The binding site on this bacterial DUF6924 domain-containing protein posed a mixed chemical problem: aromatic and aliphatic side chains lay among acidic residues and exposed loop backbone. An antibody Fv had to cover the nonpolar surface while satisfying the polar groups around it.

Target sequence: MKNISEMEESTVLRTDFSDESVWRMVCALIEEPVGDFQANVTFVSDSALEEITVEEIVEHAKKDVGFVFIVDTITISHEEHPILVVDLWEEPGRTFRVIPSEMWGVENNLSIANMFFWEFAESADDDGIYRGFDD

Starting Fv: VH: QVQLVQSGAEVKKPGASVKVSCETSGYTFTRYIMSWVRQAPGHGLEWMGWISPSSGRANYAQKLQGRVTMTTDTSTSTAYMELRSLRSDDTAVYYCARPPSAKDNNPYWGQGTLVTVSS VL: DIQMTQSPSSVSASVGDRVTITCRASQGGNFSFAWFQHKPGKAPKLLIYANTNLASGVPSRFSGSGSGTDFTLTISSLQPEDFATYYCQQFQNRRATFGQGTRLEIK

The predicted pose of the binder on its target:
Amino acid sequence: MKNISEMEESTVLRTDFSDESVWRMVCALIEEPVGDFQANVTFVSDSALEEITVEEIVEHAKKDVGFVFIVDTITISHEEHPILVVDLWEEPGRTFRVIPSEMWGVENNLSIANMFFWEFAESADDDGIYRGFDD
Amino acid sequence: QVQLVQSGAEVKKPGASVKVSCETSGYTFTRYIMSWVRQAPGHGLEWMGWISPSSGRANYAQKLQGRVTMTTDTSTSTAYMELRSLRSDDTAVYYCARPPSAKDNNPYWGQGTLVTVSS
Amino acid sequence: DIQMTQSPSSVSASVGDRVTITCRASQGGNFSFAWFQHKPGKAPKLLIYANTNLASGVPSRFSGSGSGTDFTLTISSLQPEDFATYYCQQFQNRRATFGQGTRLEIK
Repeated sequence: MKNISEMEESTVLRTDFSDESVWRMVCALIEEPVGDFQANVTFVSDSALEEITVEEIVEHAKKDVGFVFIVDTITISHEEHPILVVDLWEEPGRTFRVIPSEMWGVENNLSIANMFFWEFAESADDDGIYRGFDD
Repeated sequence: QVQLVQSGAEVKKPGASVKVSCETSGYTFTRYIMSWVRQAPGHGLEWMGWISPSSGRANYAQKLQGRVTMTTDTSTSTAYMELRSLRSDDTAVYYCARPPSAKDNNPYWGQGTLVTVSS
Repeated sequence: DIQMTQSPSSVSASVGDRVTITCRASQGGNFSFAWFQHKPGKAPKLLIYANTNLASGVPSRFSGSGSGTDFTLTISSLQPEDFATYYCQQFQNRRATFGQGTRLEIK
């Protein structure tokens, strides 16, 4: 819980420790620039956070942190590696998932308040995964 | 039609408090944060803070931390800003504002509330 | 909080002129910049948000640009209704700061 109470915005929390190589690949995918854009994140891989719940994160996060990203079991095992996005400010505990290639848009727009969390959450596909807007 | 209607002008003495209301209509109150901005005579705009109506969470300008409280009442779609321990340099016009979003790029502002702090 | 410095503090210009107002942040970062127009007795009017996006109903003669710590509002051909005070605003980490303002006056 100490790491959660000191967490800043745009943090990627690791909560599944079953596959180190997939974790590293997902981090690389997240950092991969898309044109001139990239997600500006801090990765946290602390085994004390293994299987921490969204409820626990909401309870312990600083009040002025707006959102967080989670790499969990679904991210590790799913072929598209969808990252969980957690609202901590507008509607704490609300979530959607984002594929790594679209994470720059979510991170950039939420961190500068260009878009609200609900705009991304309500633009996710029927399976809850935001795959961007049309090309 | 989106409207933000603020409470009327107030005159206060130093050390008192003021609470300004901002009654909204024409949009889903809980989907948009509410910001508060003020302008003292002869000065520029000063951002005071933001509040989420859905969660009640707020962020305040550092210089005002400890003296300002923002609240909302979702049953009446009304935002409130209270400033305590008033000083003469708190004399200003106070505005509530709903920022734009990508799905509605219209900003909306209240008409402003003059608060005068004098001995 | 990040400090925002506008220049010039005032500009005297004629209808039809091109005017450029700059805003500098005290430190770098990933910012959302906005530009506001303010006339006495009226609420501020948003012109530009998220660095370059025109707000609804704002004429295309207004544009925003910039990168790093330096951002610019340009009015390509001044109209009589453009004489006002202009403010930049940055947003980062759910906190905002306005610049001190630039007064645009008729020559």

All structures and binding effects described here were computed, not measured. Residues were numbered sequentially along each chain, without a standard antibody scheme. Each candidate was built on, and compared with, the best design up to that point, termed the baseline.

## Candidate 1: heavy-chain S52P and light-chain N93R

Per the model, heavy-chain S52P with light-chain N93R probably boosted affinity greatly. In CDR-H2, proline gave up serine's hydrogen bond to the target E90 backbone but packed against target W89 and E90. In CDR-L3, asparagine had only grazed the target, whereas arginine formed a salt bridge with target E8, despite lying near the like-charged K62. New hydrogen bonds included one from light-chain N53 to target N114. Neither replacement could be credited alone, and both entered the baseline.

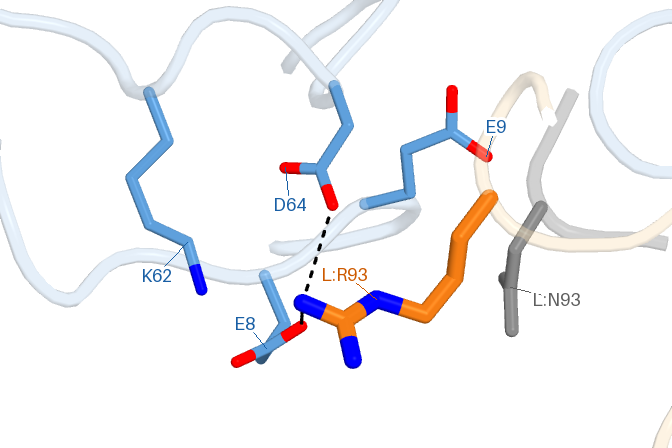
Light-chain N93R near target E8, E9, K62 and D64, with the old side chain gray, the new one orange and target residues blue. Each close-up shows one of several predicted models, with close polar atoms joined by dashes; the discussion ignores those that don't recur across predictions.

## Candidate 2: heavy-chain S55I

Heavy-chain S55I, within CDR-H2, was predicted to disfavor binding strongly. Serine had hydrogen-bonded to the target W89 backbone and packed against P92. The variant could not be placed reliably on the target, but a branched side chain without a hydroxyl plausibly suited this loop poorly.

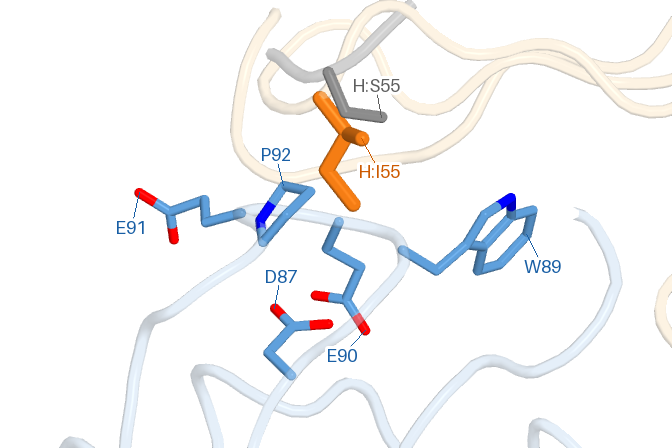
Heavy-chain S55I, laid onto the earlier design's pose, near target W89, E90 and P92.

## Candidate 3: light-chain S32V

The light-chain S32V variant's predicted affinity sank below the baseline. Valine kept this CDR-L1 position against target I112 but could not reproduce serine's hydrogen bond to that residue's backbone. Light-chain N53 also lost its bond to target N114, suggesting that packing alone was insufficient here.

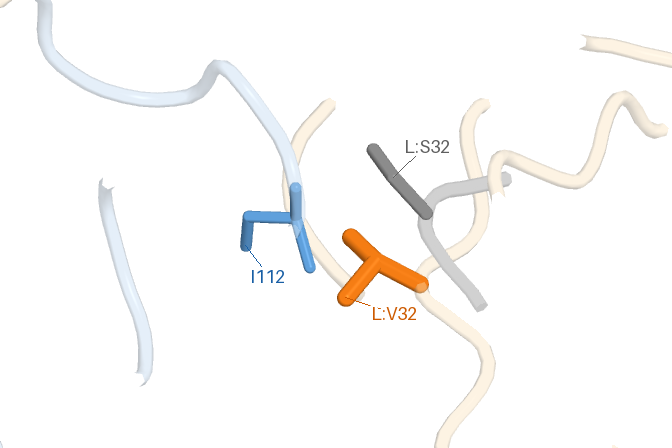
Light-chain S32V beside target I112.

## Candidate 4: heavy-chain R57M and light-chain S32Q

Heavy-chain R57M with light-chain S32Q yielded a binder expected to grip far less firmly. In CDR-H2, methionine packed against target W89 but lost arginine's hydrogen bond to the L88 backbone and its contact with P92. Glutamine, like valine, failed to bond to the target I112 backbone, and light-chain A50 and N53 disengaged from target N114. The individual effects were not separated.

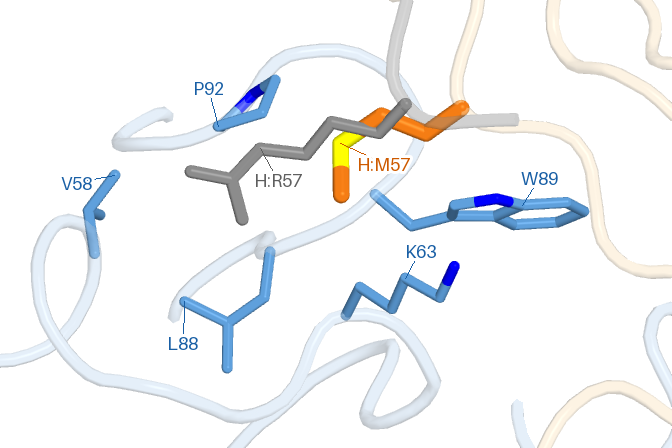
Heavy-chain R57M near target L88, W89 and P92.

## Candidate 5: light-chain A50M

In the model, light-chain A50M probably lowered affinity. Both residues packed against target N114 from CDR-L2, but with methionine the neighboring light-chain N53 no longer hydrogen-bonded to it. The longer side chain may have disturbed that polar pairing.

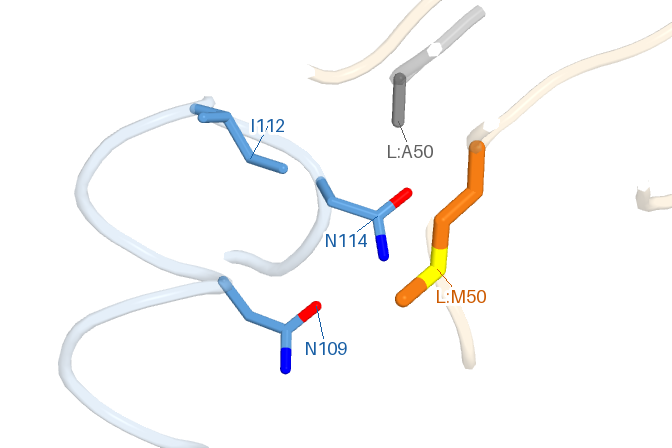
Light-chain A50M near target N109, I112 and N114.

## Candidate 6: heavy-chain A102Y

Heavy-chain A102Y, within CDR-H3, had an essentially neutral predicted influence on binding. Tyrosine retained alanine's packing against target M115 and its backbone hydrogen bond to E119, and also reached target F133. The added aromatic contact brought no evident benefit, so alanine stayed.

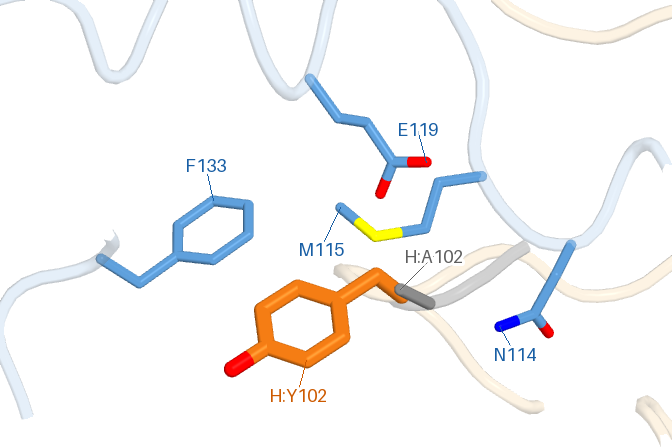
Heavy-chain A102Y near target M115, E119 and F133.

## Candidate 7: heavy-chain A102G

The heavy-chain A102G variant's computed affinity rose above the baseline. Glycine surrendered the packing against target M115, kept the bond to E119 and gained a backbone-to-backbone hydrogen bond with target N114. Its flexibility may have let the main chain approach more closely. The replacement was carried forward.

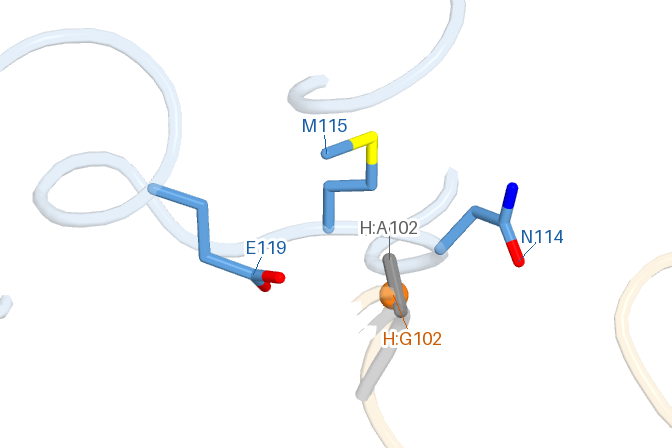
Heavy-chain A102G near target N114, M115 and E119.

## Candidate 8: light-chain F91W

Light-chain F91W yielded a binder predicted to hold the target less firmly. Tryptophan covered target I112 and A113 as phenylalanine had, but the salt bridge between light-chain R95 and target D64 disappeared. The larger ring may have shifted the surrounding CDR-L3 loop.

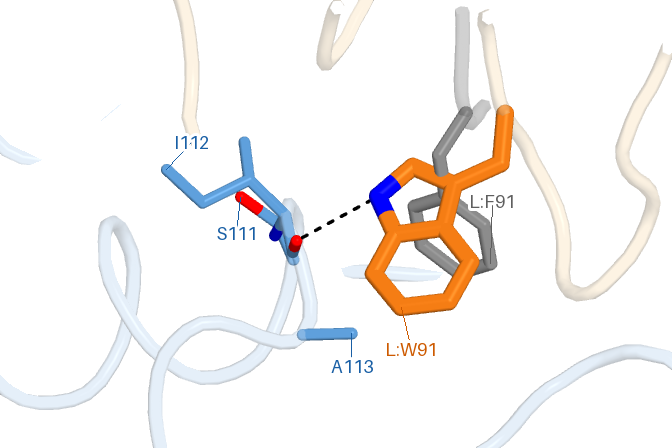
Light-chain F91W near target S111, I112 and A113.

## Candidate 9: heavy-chain I33P

According to the model, heavy-chain I33P probably raised affinity. Proline preserved isoleucine's packing against target W89 and F116, while heavy-chain Y32 gained contact with target W118 and heavy-chain P99 with target F116. Heavy-chain G102 lost its bond to target N114. The compact, rigid residue may have settled CDR-H1 against the aromatic surface, and it joined the baseline.

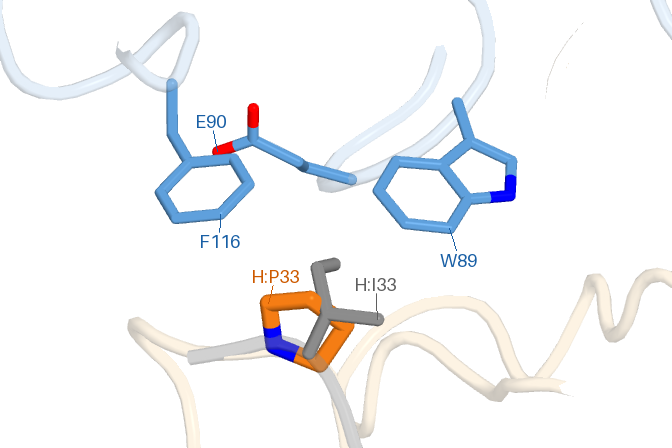
Heavy-chain I33P near target W89, E90 and F116.

## Candidate 10: heavy-chain R31M and light-chain F91T

Together, heavy-chain R31M and light-chain F91T were predicted to disfavor binding. Methionine kept arginine's packing and backbone bond to target W118 but could not form its salt bridge with E122. Threonine only brushed target A113, where phenylalanine had covered both I112 and A113. Heavy-chain P99 and light-chain R94 also lost packing. Either replacement could have been responsible.

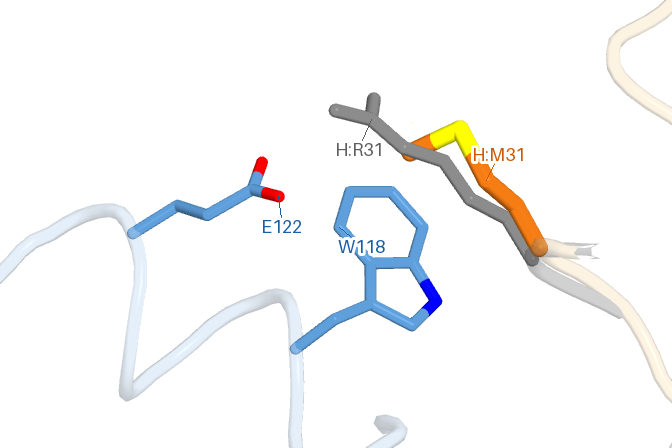
Heavy-chain R31M beside target W118 and E122.

## Candidate 11: light-chain F31Y

The light-chain F31Y variant's modelled affinity stayed about level with the baseline. Phenylalanine had scarcely reached target I112, and tyrosine made no persistent contact, so the added hydroxyl apparently found no partner on the target.

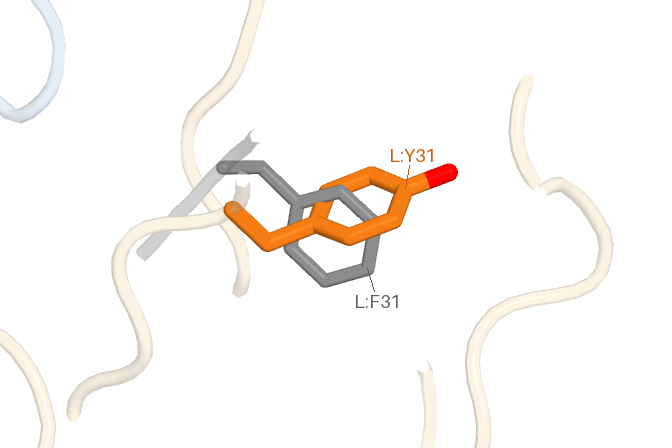
Light-chain F31Y, with no target residue close enough to be drawn.

## Candidate 12: heavy-chain R57Y

Heavy-chain R57Y yielded a binder expected to grip about as firmly as the baseline. Tyrosine lost the hydrogen bond to target L88, kept the backbone bond to W89 and packed against target K63, W89 and P92. Broader packing may have offset the loss, but it was not adopted.

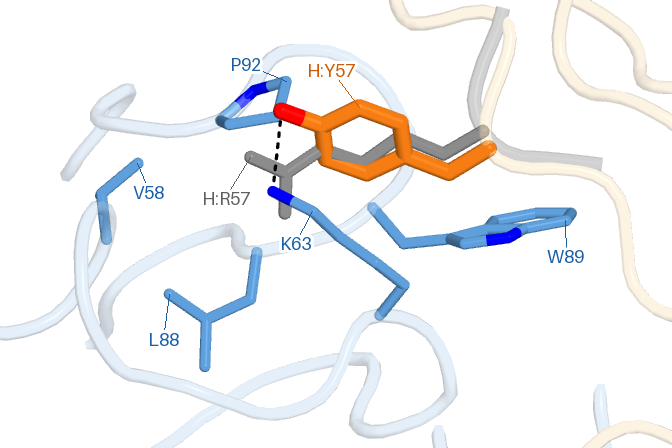
Heavy-chain R57Y near target K63, L88, W89 and P92.

## Candidate 13: heavy-chain R57L

Per the model, heavy-chain R57L probably left affinity about unchanged. Leucine lost the contacts with target L88 and P92, but packed against W89 and kept the backbone bond to it. Methionine had done the same in candidate 4, which pointed to light-chain S32Q as the likelier cause of that decline, without proving it.

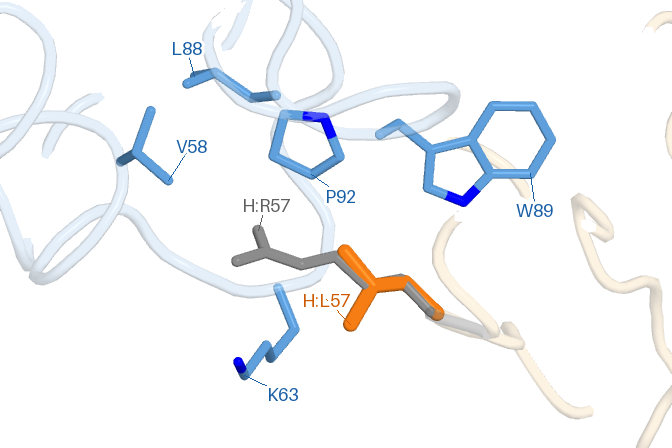
Heavy-chain R57L near target L88, W89 and P92.

## Candidate 14: heavy-chain S55R

Heavy-chain S55R disfavored binding in the prediction. Serine's hydrogen bonds to the backbone of target W89 and E90 vanished, and arginine merely skimmed target E90, E91 and P92 without forming a salt bridge. Heavy-chain R57 shifted its contacts from target L88 and P92 toward K63. As with isoleucine, a larger residue seemed unable to nestle against this loop.

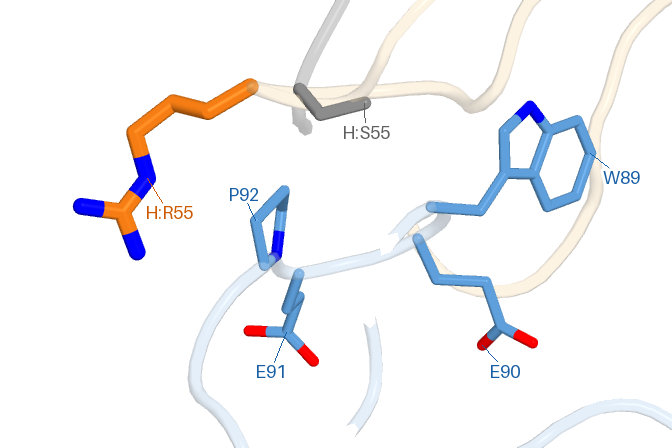
Heavy-chain S55R near target W89, E90, E91 and P92.

## Candidate 15: heavy-chain G102A

The heavy-chain G102A variant's predicted affinity remained close to the baseline. Alanine restored packing against target M115 and kept the backbone bond to E119. Glycine's earlier advantage may have faded because its bond to target N114 had already gone with heavy-chain I33P. Glycine was retained.

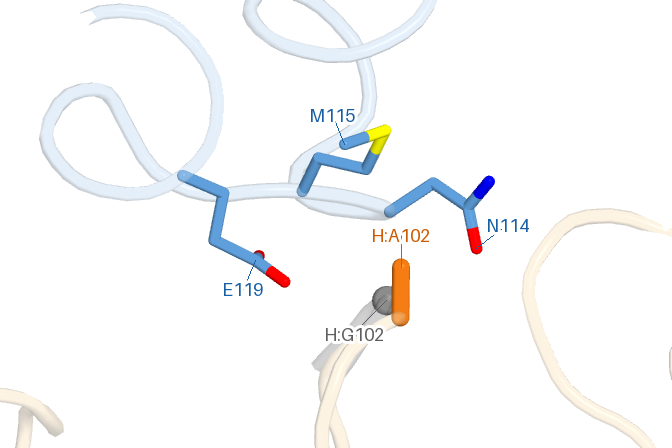
Heavy-chain G102A near target N114, M115 and E119.

## Candidate 16: light-chain Y49F

Light-chain Y49F yielded a binder computed to grip about as firmly as the baseline. Either ring at this framework position made only marginal contact with target N114. Heavy-chain G102 regained its bond to target N114 without evident benefit, so that bond alone did not reliably explain the outcomes.

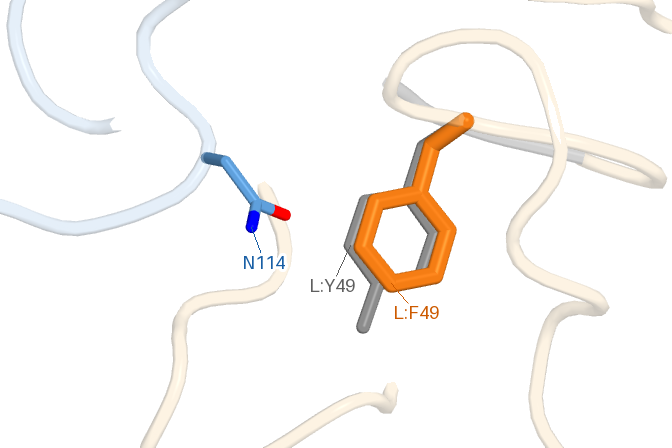
Light-chain Y49F beside target N114.

## Final design and target preferences

The best design was candidate 9, carrying heavy-chain I33P, S52P and A102G with light-chain N93R. It was predicted to bind far better than the starting Fv, with a confidently modelled interface.

Final Fv: VH: QVQLVQSGAEVKKPGASVKVSCETSGYTFTRYPMSWVRQAPGHGLEWMGWIPPSSGRANYAQKLQGRVTMTTDTSTSTAYMELRSLRSDDTAVYYCARPPSGKDNNPYWGQGTLVTVSS VL: DIQMTQSPSSVSASVGDRVTITCRASQGGNFSFAWFQHKPGKAPKLLIYANTNLASGVPSRFSGSGSGTDFTLTISSLQPEDFATYYCQQFQRRRATFGQGTRLEIK

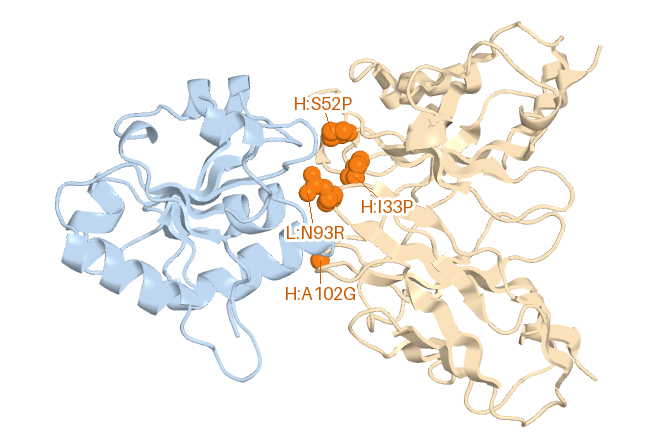
The whole final complex, with the target pale blue, the binder pale orange and side chains that differ from the start as orange spheres.

The predictions favored compact packing over target W89, F116 and W118, supplied by heavy-chain Y32, P33, W50, P52 and P99. They also favored serine at heavy-chain 55 and light-chain 32, where a small polar side chain could bond to the target backbone at W89 and I112, respectively. Alanine at light-chain 50 was compatible with the bond between light-chain N53 and target N114, and phenylalanine at light-chain 91 suited target I112 and A113.

Heavy-chain R31 and light-chain R94 paired with target E122 and E9, although neither was varied alone. The salt bridge from light-chain R93 was not among the final contacts, leaving its role uncertain. Heavy-chain 57 and 102 tolerated varied side chains while keeping their backbone bonds to target W89 and E119. The replacements to avoid, on these predictions, were those that enlarged either key serine or added bulk at light-chain 50 or 91.